# Fitting an antibody to a Zhouia PAS domain-containing protein

This site mixes hydrophobic and aromatic side chains with many lysines and a few acids. A binder has to cover the greasy parts without stranding polar groups away from water. The target is a PAS domain-containing protein from Zhouia, and the binder is an antibody Fv.

Target sequence: MKTLKSSGAPLVCWDIYGSFMKDQTNLINKQNDLEVLSYLKKLNRWKTDIHSIVDQVHYDALVLTDTKQEIKWISKGFKQMTGYSIKNTIGRKPKFLQGKDTCPTTLNFIRRMLREQVPFSAKLTNYRKNGEAYHCQINVIPLKNNQNRTTHFIALENETQYNR

Starting design: VH: EVQLVQSGAEVKKPGSSVKVSCKASGYTFTLYYIHWVRQAPGQGLEWIGYIYPRDGETKYAQKFQGRVTLTSDKSTSTAYMELSSLRSEDTAVYYCARQLENLMPFDVWGQGTTVTVSS VL: DIQMTQSPSSLSASVGDRVTITCRASEHINKLLSWYQQKPGKVPKLLIYNADDYGEGVPSRFSGSGSGTDFTLTISSLQPEDVATYYCQHSDDDGTTFGQGTRLEIK

The predicted pose of the binder on its target:
Amino acid sequence: MKTLKSSGAPLVCWDIYGSFMKDQTNLINKQNDLEVLSYLKKLNRWKTDIHSIVDQVHYDALVLTDTKQEIKWISKGFKQMTGYSIKNTIGRKPKFLQGKDTCPTTLNFIRRMLREQVPFSAKLTNYRKNGEAYHCQINVIPLKNNQNRTTHFIALENETQYNR
Amino acid sequence: EVQLVQSGAEVKKPGSSVKVSCKASGYTFTLYYIHWVRQAPGQGLEWIGYIYPRDGETKYAQKFQGRVTLTSDKSTSTAYMELSSLRSEDTAVYYCARQLENLMPFDVWGQGTTVTVSS
Amino acid sequence: DIQMTQSPSSLSASVGDRVTITCRASEHINKLLSWYQQKPGKVPKLLIYNADDYGEGVPSRFSGSGSGTDFTLTISSLQPEDVATYYCQHSDDDGTTFGQGTRLEIK
């Protein structure tokens, strides 16, 4: 597993996040999310240990995309965070969450990190279906198969109190 | 190994009821929806309904509303489908299948239970 | 309720042929469509989910495409073991709908 690059340095680096043990309020939802990821790991032959990573941290939502950035799966918390349903989301690129106050420099950083297929963190302003802005910390991990090819990216998303 | 094992074949008279069981093993029963699907001889797959064992939530296809009852027993990891007021057109193979959520497929199917309704 | 309409209802093709089966949803379902194969006397088996993702152990000659209302299952080079009936399927919060099926035979 590659370490996070220092550009766009995150508040929570995944090299250290094992020490940030988490809220158990959504244990049942996390069980479901882990089961889905285990199923998909088998189908896609991911060598990345995503189960351990997801199990050890708090997240409000998970978003799985393919290498074209099309959404393939969302966790149960996504609708509560964003207001978008499964039907409004699957097959789309996450850019539909962006709006006027989403920083172009941050978007350029994200695009570069996705192209380089490395783990990264970023903070950005997104917009719920009802138009309300919210601040989101994302931690993105490329999921590589047995042939060391990236097949997917998973974003662990947390809504933050960081306005604008 | 993940399995769904169904009860044996049934022969029923019109107007009666049938209850088919589907015993799950090899996975956490309460994490998956259990769907019921039937297939009349020479016909396609027809969805009947689902149950979510965690909380007992059910949904029925409109065609079966009022005639089907889906239940489950968490302690035995078994789902049940009861179909009442049987007619000859209810003659079919009845399958259970699991689904983790709408984004996931029906990945494991039971072997099927033949129900024959004849006078 | 959403209706799923498959075309054709049956077809015959020769080994090695490219086979195309279509499925139309009565309303926009994004990519939420799966394809199942049912061989004679067997239970259905997953081939494709989310329009174009592979199920477990599915040969690469099968592929899926489409989004919205129109979806396609393609077999790039038909093999004798592909004799089966093929079903499309959609699930949402209101329930599940199957297409009526496409019976595929070898000439």

Every structure, and every verdict on binding, is computed rather than measured. Binder residues are marked HC (heavy chain) or LC (light chain) and numbered sequentially along each chain; unmarked residues are the target's. Each design is compared with its parent, the best design so far.

## HC E101Q

Q: HC E101, in CDR-H3, hydrogen-bonds to N32 and W73 and rests against V36. What happens to binding if it becomes glutamine?

A: Predicted binding increases greatly, and this design becomes the parent. Glutamine keeps those contacts, adds a hydrogen bond to D33 and lies against N32 and K76. Nearby, HC Y52 bonds to K76 and the HC L31 backbone to N32, while HC P105 eases away from Y39. A neutral amide probably suits the neighborhood of acidic D33 better than another negative charge does.

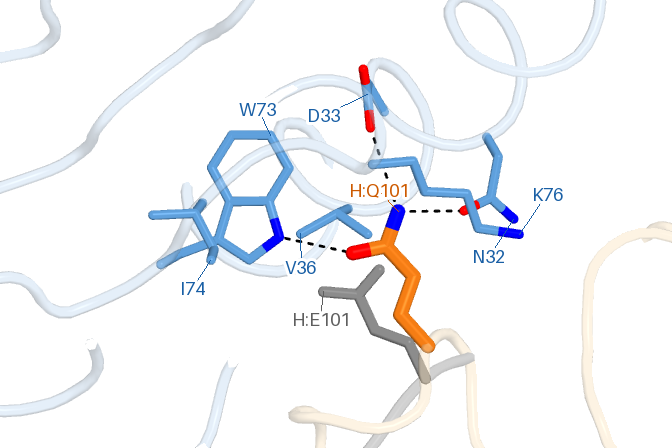
HC E101Q near N32, D33, W73 and K76, with the old side chain gray, the new one orange and target residues blue. Only one of the repeated predictions is pictured each time, with dashes for its possible hydrogen bonds; the description keeps to bonds found in a majority of the models.

## HC L100K

Q: HC L100, in CDR-H3, sits against E35 and V36 on a target helix. Is lysine here an upgrade or a downgrade?

A: A large predicted downgrade. The lysine cannot be placed with confidence, so its contacts are unknown. Putting a charge beside V36 may cost more than any attraction to E35 repays.

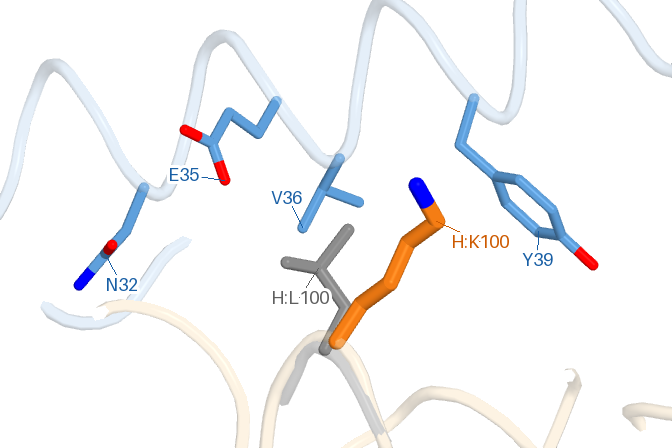
HC L100K with target residues N32, E35, V36 and Y39.

## LC L32P

Q: LC L32, in CDR-L1, touches I86 and K87. Does the proline variant lose or gain affinity relative to the parent?

A: It loses much of its predicted affinity. Proline touches both residues and I90 too, although HC Y52 loses its bond to K76. With local packing preserved, the cause may lie in the backbone, which proline restricts and deprives of a hydrogen-bond donor.

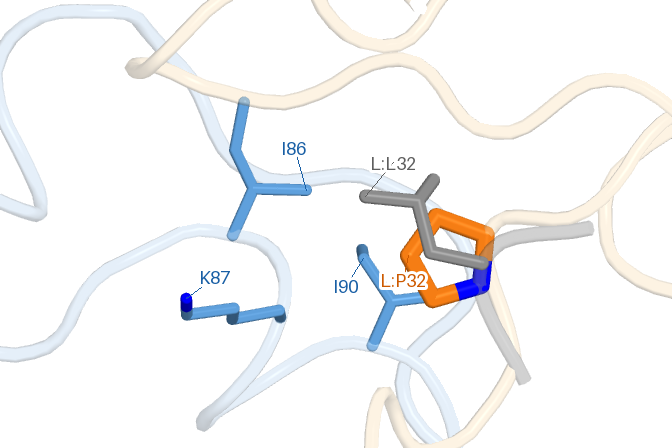
LC L32P with I86, K87 and I90.

## LC N50R

Q: LC N50, in CDR-L2, hydrogen-bonds to the K72 backbone and leans on I90. What does arginine do to binding?

A: Modelled binding decreases sharply. No reliable position emerges for the arginine. A long cation plausibly fits poorly where a short amide reaches the backbone of a lysine.

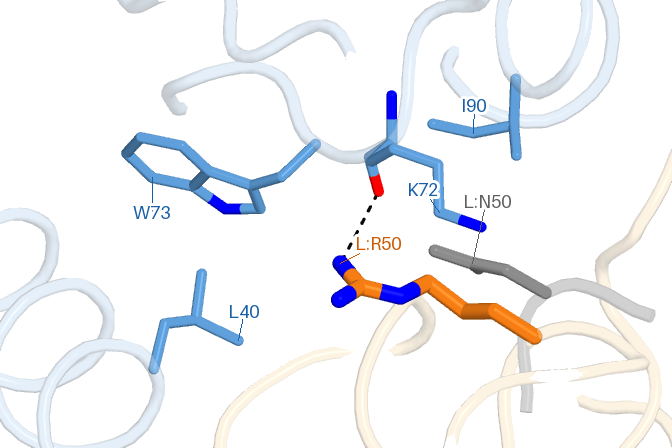
LC N50R with L40, K72, W73 and I90.

## LC D93P

Q: LC D93, in CDR-L3, forms a salt bridge with K79. Is proline an upgrade or a downgrade?

A: A steep downgrade, by prediction. Proline's placement is uncertain, but it cannot form a salt bridge. The missing charge, a distorted loop or both could be responsible.

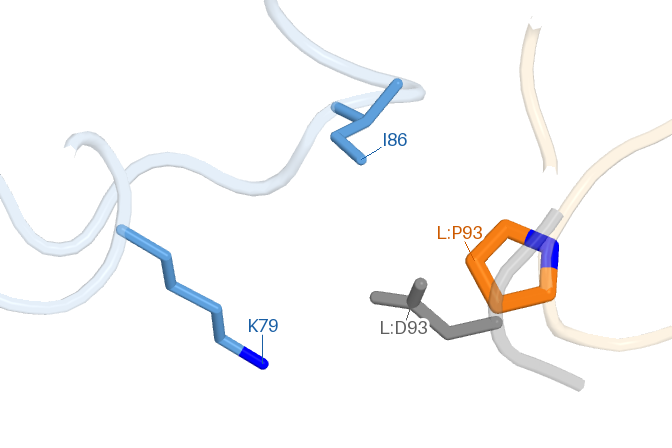
LC D93P with K79 and I86.

## LC I29V

Q: LC I29, in CDR-L1, only grazes K87. Does shortening it to valine lose or gain affinity?

A: The design is predicted to lose a great deal. Valine actually makes fuller contact with K87, while LC D92 loses its contact with I86. These small shifts do not explain so large a drop.

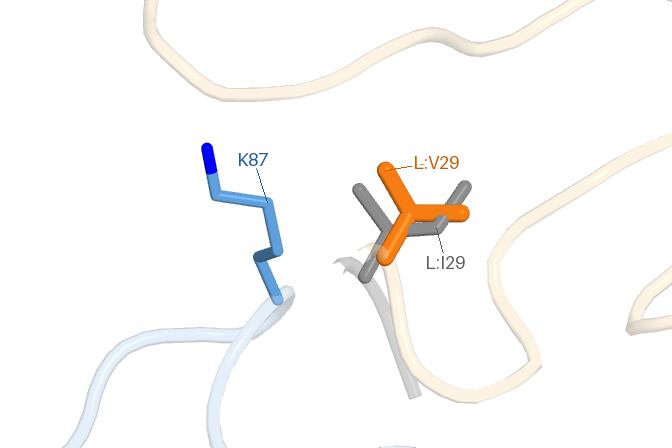
LC I29V with K87.

## LC H90Q

Q: LC H90, in CDR-L3, lies against K87. What happens to binding with glutamine in its place?

A: Computed binding decreases. Glutamine hardly reaches K87, although LC I2 and LC I29 now touch that lysine. The flat histidine ring may support it better than a flexible amide does.

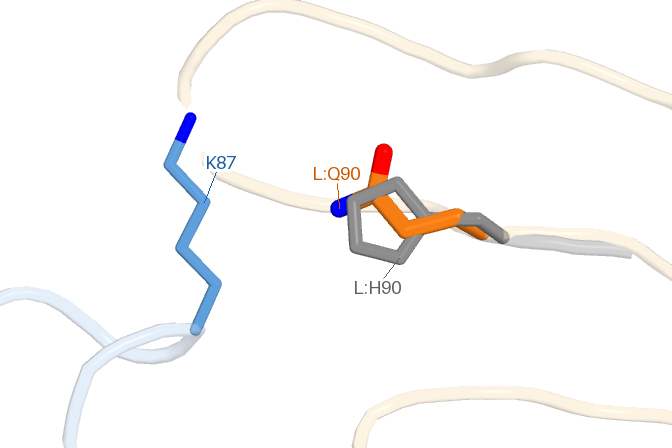
LC H90Q with K87.

## LC K31Y

Q: LC K31, in CDR-L1, makes a salt bridge with E70, shares a backbone-to-backbone hydrogen bond with I90 and contacts I90 and G91. Is tyrosine an upgrade or a downgrade?

A: A major predicted downgrade. The model leaves the tyrosine's position unresolved. Losing the charge pair with E70 is a likely cost, and the bulky ring might also disturb the close approach of the two backbones.

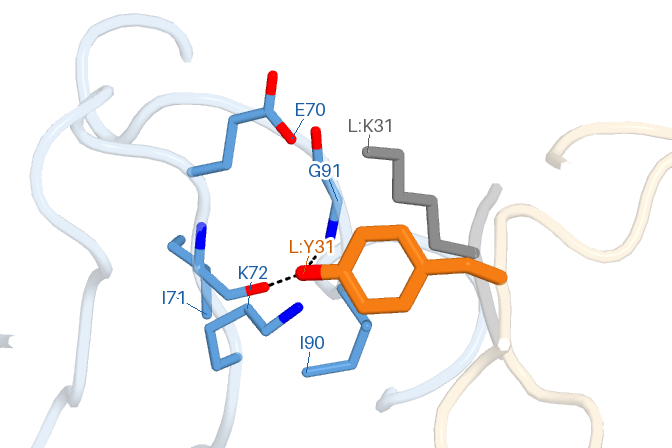
LC K31Y with E70, K72, I90 and G91.

## HC P105F

Q: HC P105, in CDR-H3, just brushes Y39. Does the phenylalanine variant lose or gain affinity?

A: It gains predicted affinity and becomes the parent, carrying HC E101Q along. Phenylalanine settles against Y39, and HC L100 now reaches that ring too. Hydrogen bonds also shift: HC Y52 switches from K76 to N32, HC L31 and HC Q101 lose their bonds to N32, and the HC Q101 backbone bonds to W73. Fuller burial of aromatic Y39 is the likely benefit.

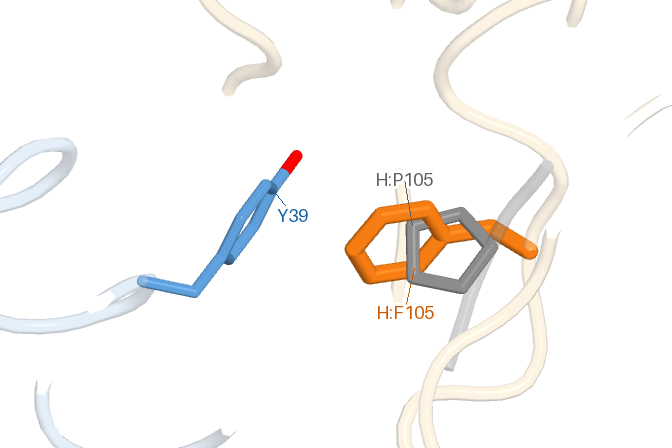
HC P105F with Y39.

## HC N102V

Q: HC N102, in CDR-H3, hydrogen-bonds to the I74 backbone and touches I86. How does binding respond to valine?

A: Predicted binding decreases. Valine contacts W73 instead, and the bonds from HC Y52 to N32 and from the HC Q101 backbone to W73 disappear. This short, branched side chain seems to offer too little in return for the lost contacts.

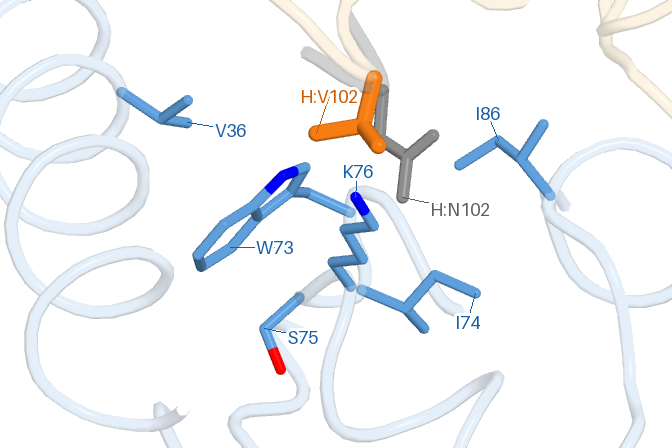
HC N102V with W73, I74 and I86.

## LC D53S

Q: LC D53, in CDR-L2, lies against K72 and forms a salt bridge with it. Is serine an upgrade or a downgrade?

A: Neither; the prediction is a sideways move, and the parent stays. Serine scarcely meets K72, while HC Q101 picks up contact with N32. The bridge may be dispensable because LC D52 also pairs with K72.

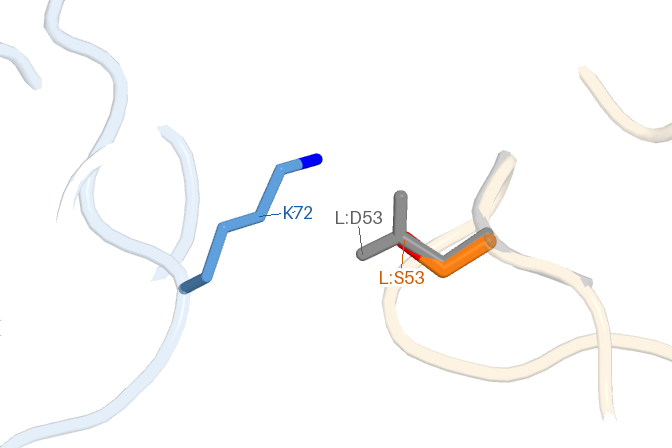
LC D53S with K72.

## LC Y54W

Q: LC Y54, in CDR-L2, makes glancing contact with L43. Does tryptophan lose or gain affinity?

A: Neither gain nor loss is predicted. The larger ring also only skims L43, which suggests that extra bulk here buries little more of the target.

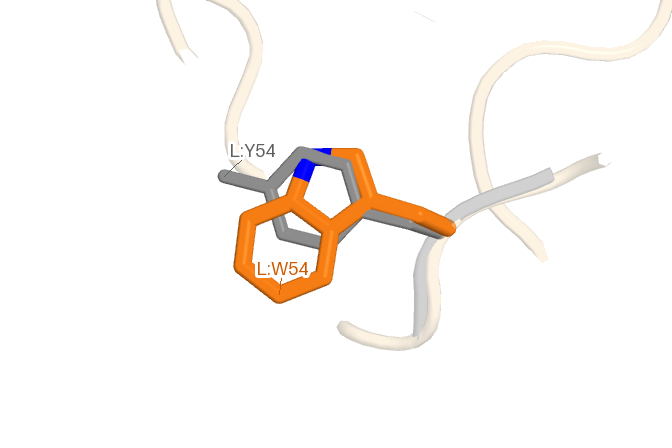
LC Y54W, with no target residue close enough to be drawn.

## HC N102F

Q: The parent's HC N102 bonds to the I74 backbone and contacts I86. What happens to binding if it becomes phenylalanine?

A: Modelled binding stays put, so asparagine remains. The ring gives up the hydrogen bond but spreads across I74, S75, K76 and I86, and HC Q101 gains contact with N32. Broad packing apparently makes up for the bond in a way that valine cannot.

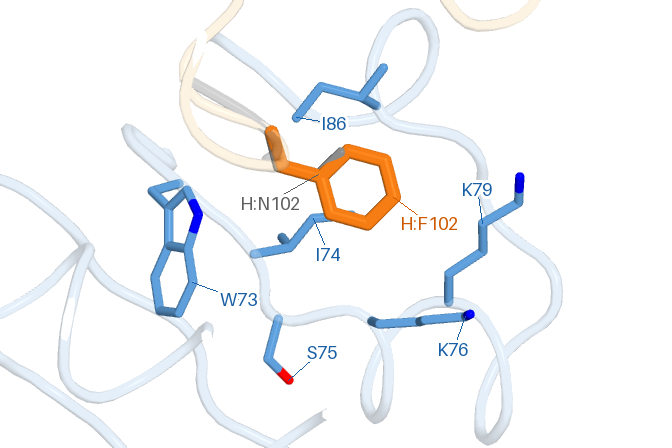
HC N102F with I74, S75, K76 and I86.

## HC Y32N

Q: HC Y32, in CDR-H1, hydrogen-bonds to E35 and rests on it. Is asparagine an upgrade or a downgrade?

A: Neither; computed binding is about level. Asparagine keeps a bond to E35, HC T28 adds bonds to the same acid, and HC L31 reaches I28. However, HC L31 and HC L100 lose contact with E35, and HC Y52 loses its bond to N32. The gains and losses may cancel.

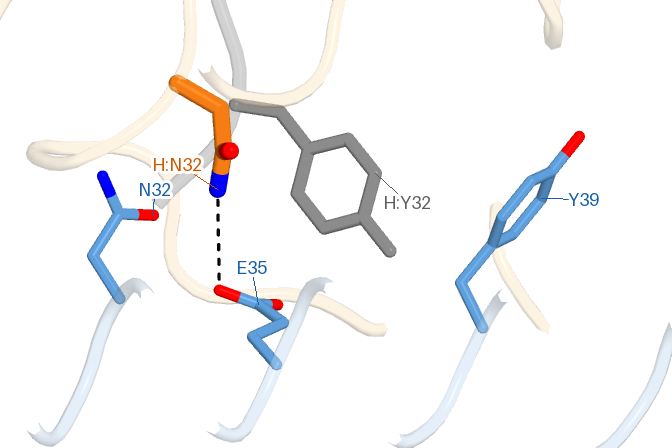
HC Y32N with target residues N32, E35 and Y39.

## HC Y32F

Q: Phenylalanine removes the hydroxyl from HC Y32, which both touches and hydrogen-bonds to E35. Does this mutation lose or gain affinity?

A: Expected affinity is about unchanged. The ring still lies on E35 without the bond, and HC Q101 gains contact with N32. That bond probably adds little, perhaps because water serves E35 equally well.

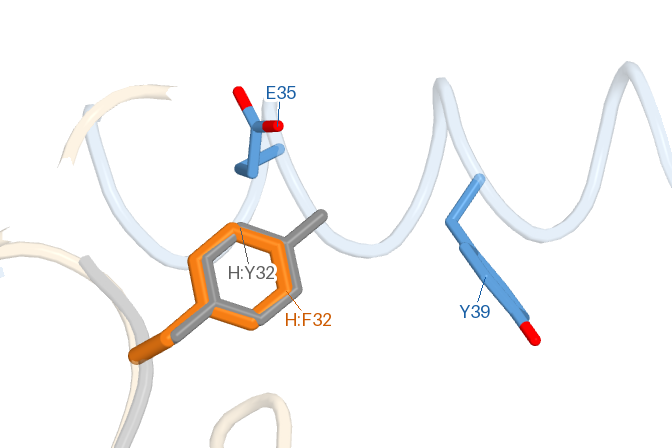
HC Y32F with E35 and Y39.

## LC I29T

Q: LC I29 still has only marginal contact with K87. What does threonine do to binding?

A: Predicted binding holds steady. Threonine's contact with K87 is just as faint. Similarly sized valine fares far worse, though in a different parent, and the contacts do not account for the difference.

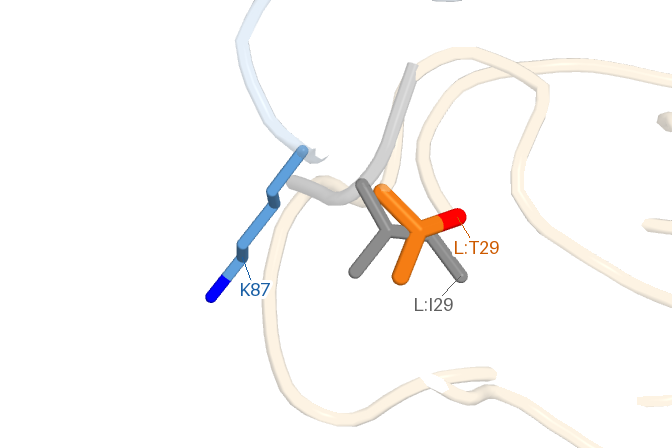
LC I29T with K87.

## LC Y54M

Q: LC Y54 lies at the edge of the interface, just reaching L43. Is flexible methionine an upgrade or a downgrade?

A: Neither; it is a predicted sideways move. Methionine only grazes L43, and HC Q101 gains contact with N32. With tyrosine, tryptophan and methionine faring alike, this position appears to contribute little directly.

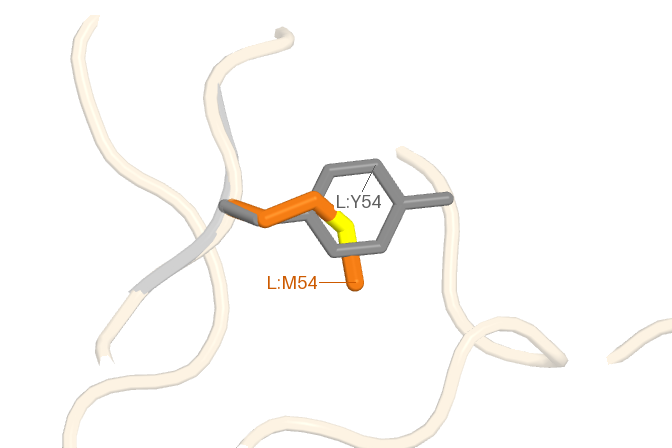
LC Y54M, with no target residue near enough to be shown.

## The final design: HC E101Q with HC P105F

The best design carries these two CDR-H3 mutations and is predicted to bind far better than the starting design.

Final sequence: VH: EVQLVQSGAEVKKPGSSVKVSCKASGYTFTLYYIHWVRQAPGQGLEWIGYIYPRDGETKYAQKFQGRVTLTSDKSTSTAYMELSSLRSEDTAVYYCARQLQNLMFFDVWGQGTTVTVSS VL: DIQMTQSPSSLSASVGDRVTITCRASEHINKLLSWYQQKPGKVPKLLIYNADDYGEGVPSRFSGSGSGTDFTLTISSLQPEDVATYYCQHSDDDGTTFGQGTRLEIK

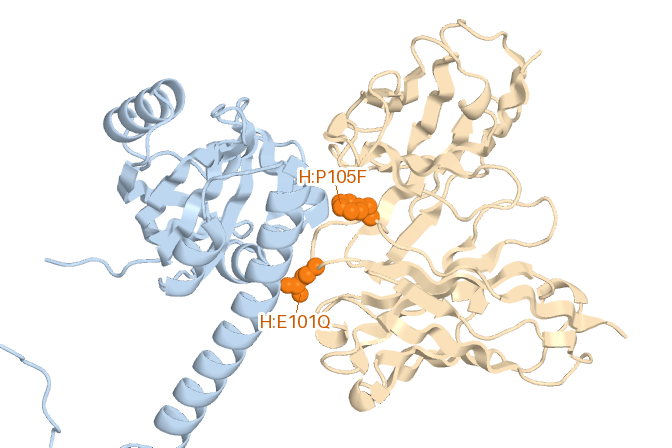
The final complex, with the target pale blue, the binder pale orange, and the side chains from HC E101Q and HC P105F as orange spheres.

## What this target wants

The predictions favor a CDR-H3 that covers the hydrophobic patch of V36, Y39, L40 and W73, using HC L100, HC L103 and an aromatic ring at HC 105. At HC 101 they prefer a neutral amide to an acid, although its hydrogen-bond partners vary between models. HC 102 can either bond to the target backbone as asparagine or pack broadly as phenylalanine.

On the light chain, they favor keeping LC K31 opposite E70, LC D93 opposite K79, LC N50 at the K72 backbone, and LC L32 and LC H90 against K87. LC E27, LC D52 and LC D92 also pair with target lysines, but no mutation tests them. LC 53, LC 54 and HC 32 accept the replacements tried without predicted gain.

The predictions argue against lysine at HC 100, arginine at LC 50, tyrosine at LC 31, glutamine at LC 90, valine at HC 102 and proline at LC 32 or LC 93. Valine at LC 29 is also disfavored, a reminder that a residue with little target contact is not always safe to change.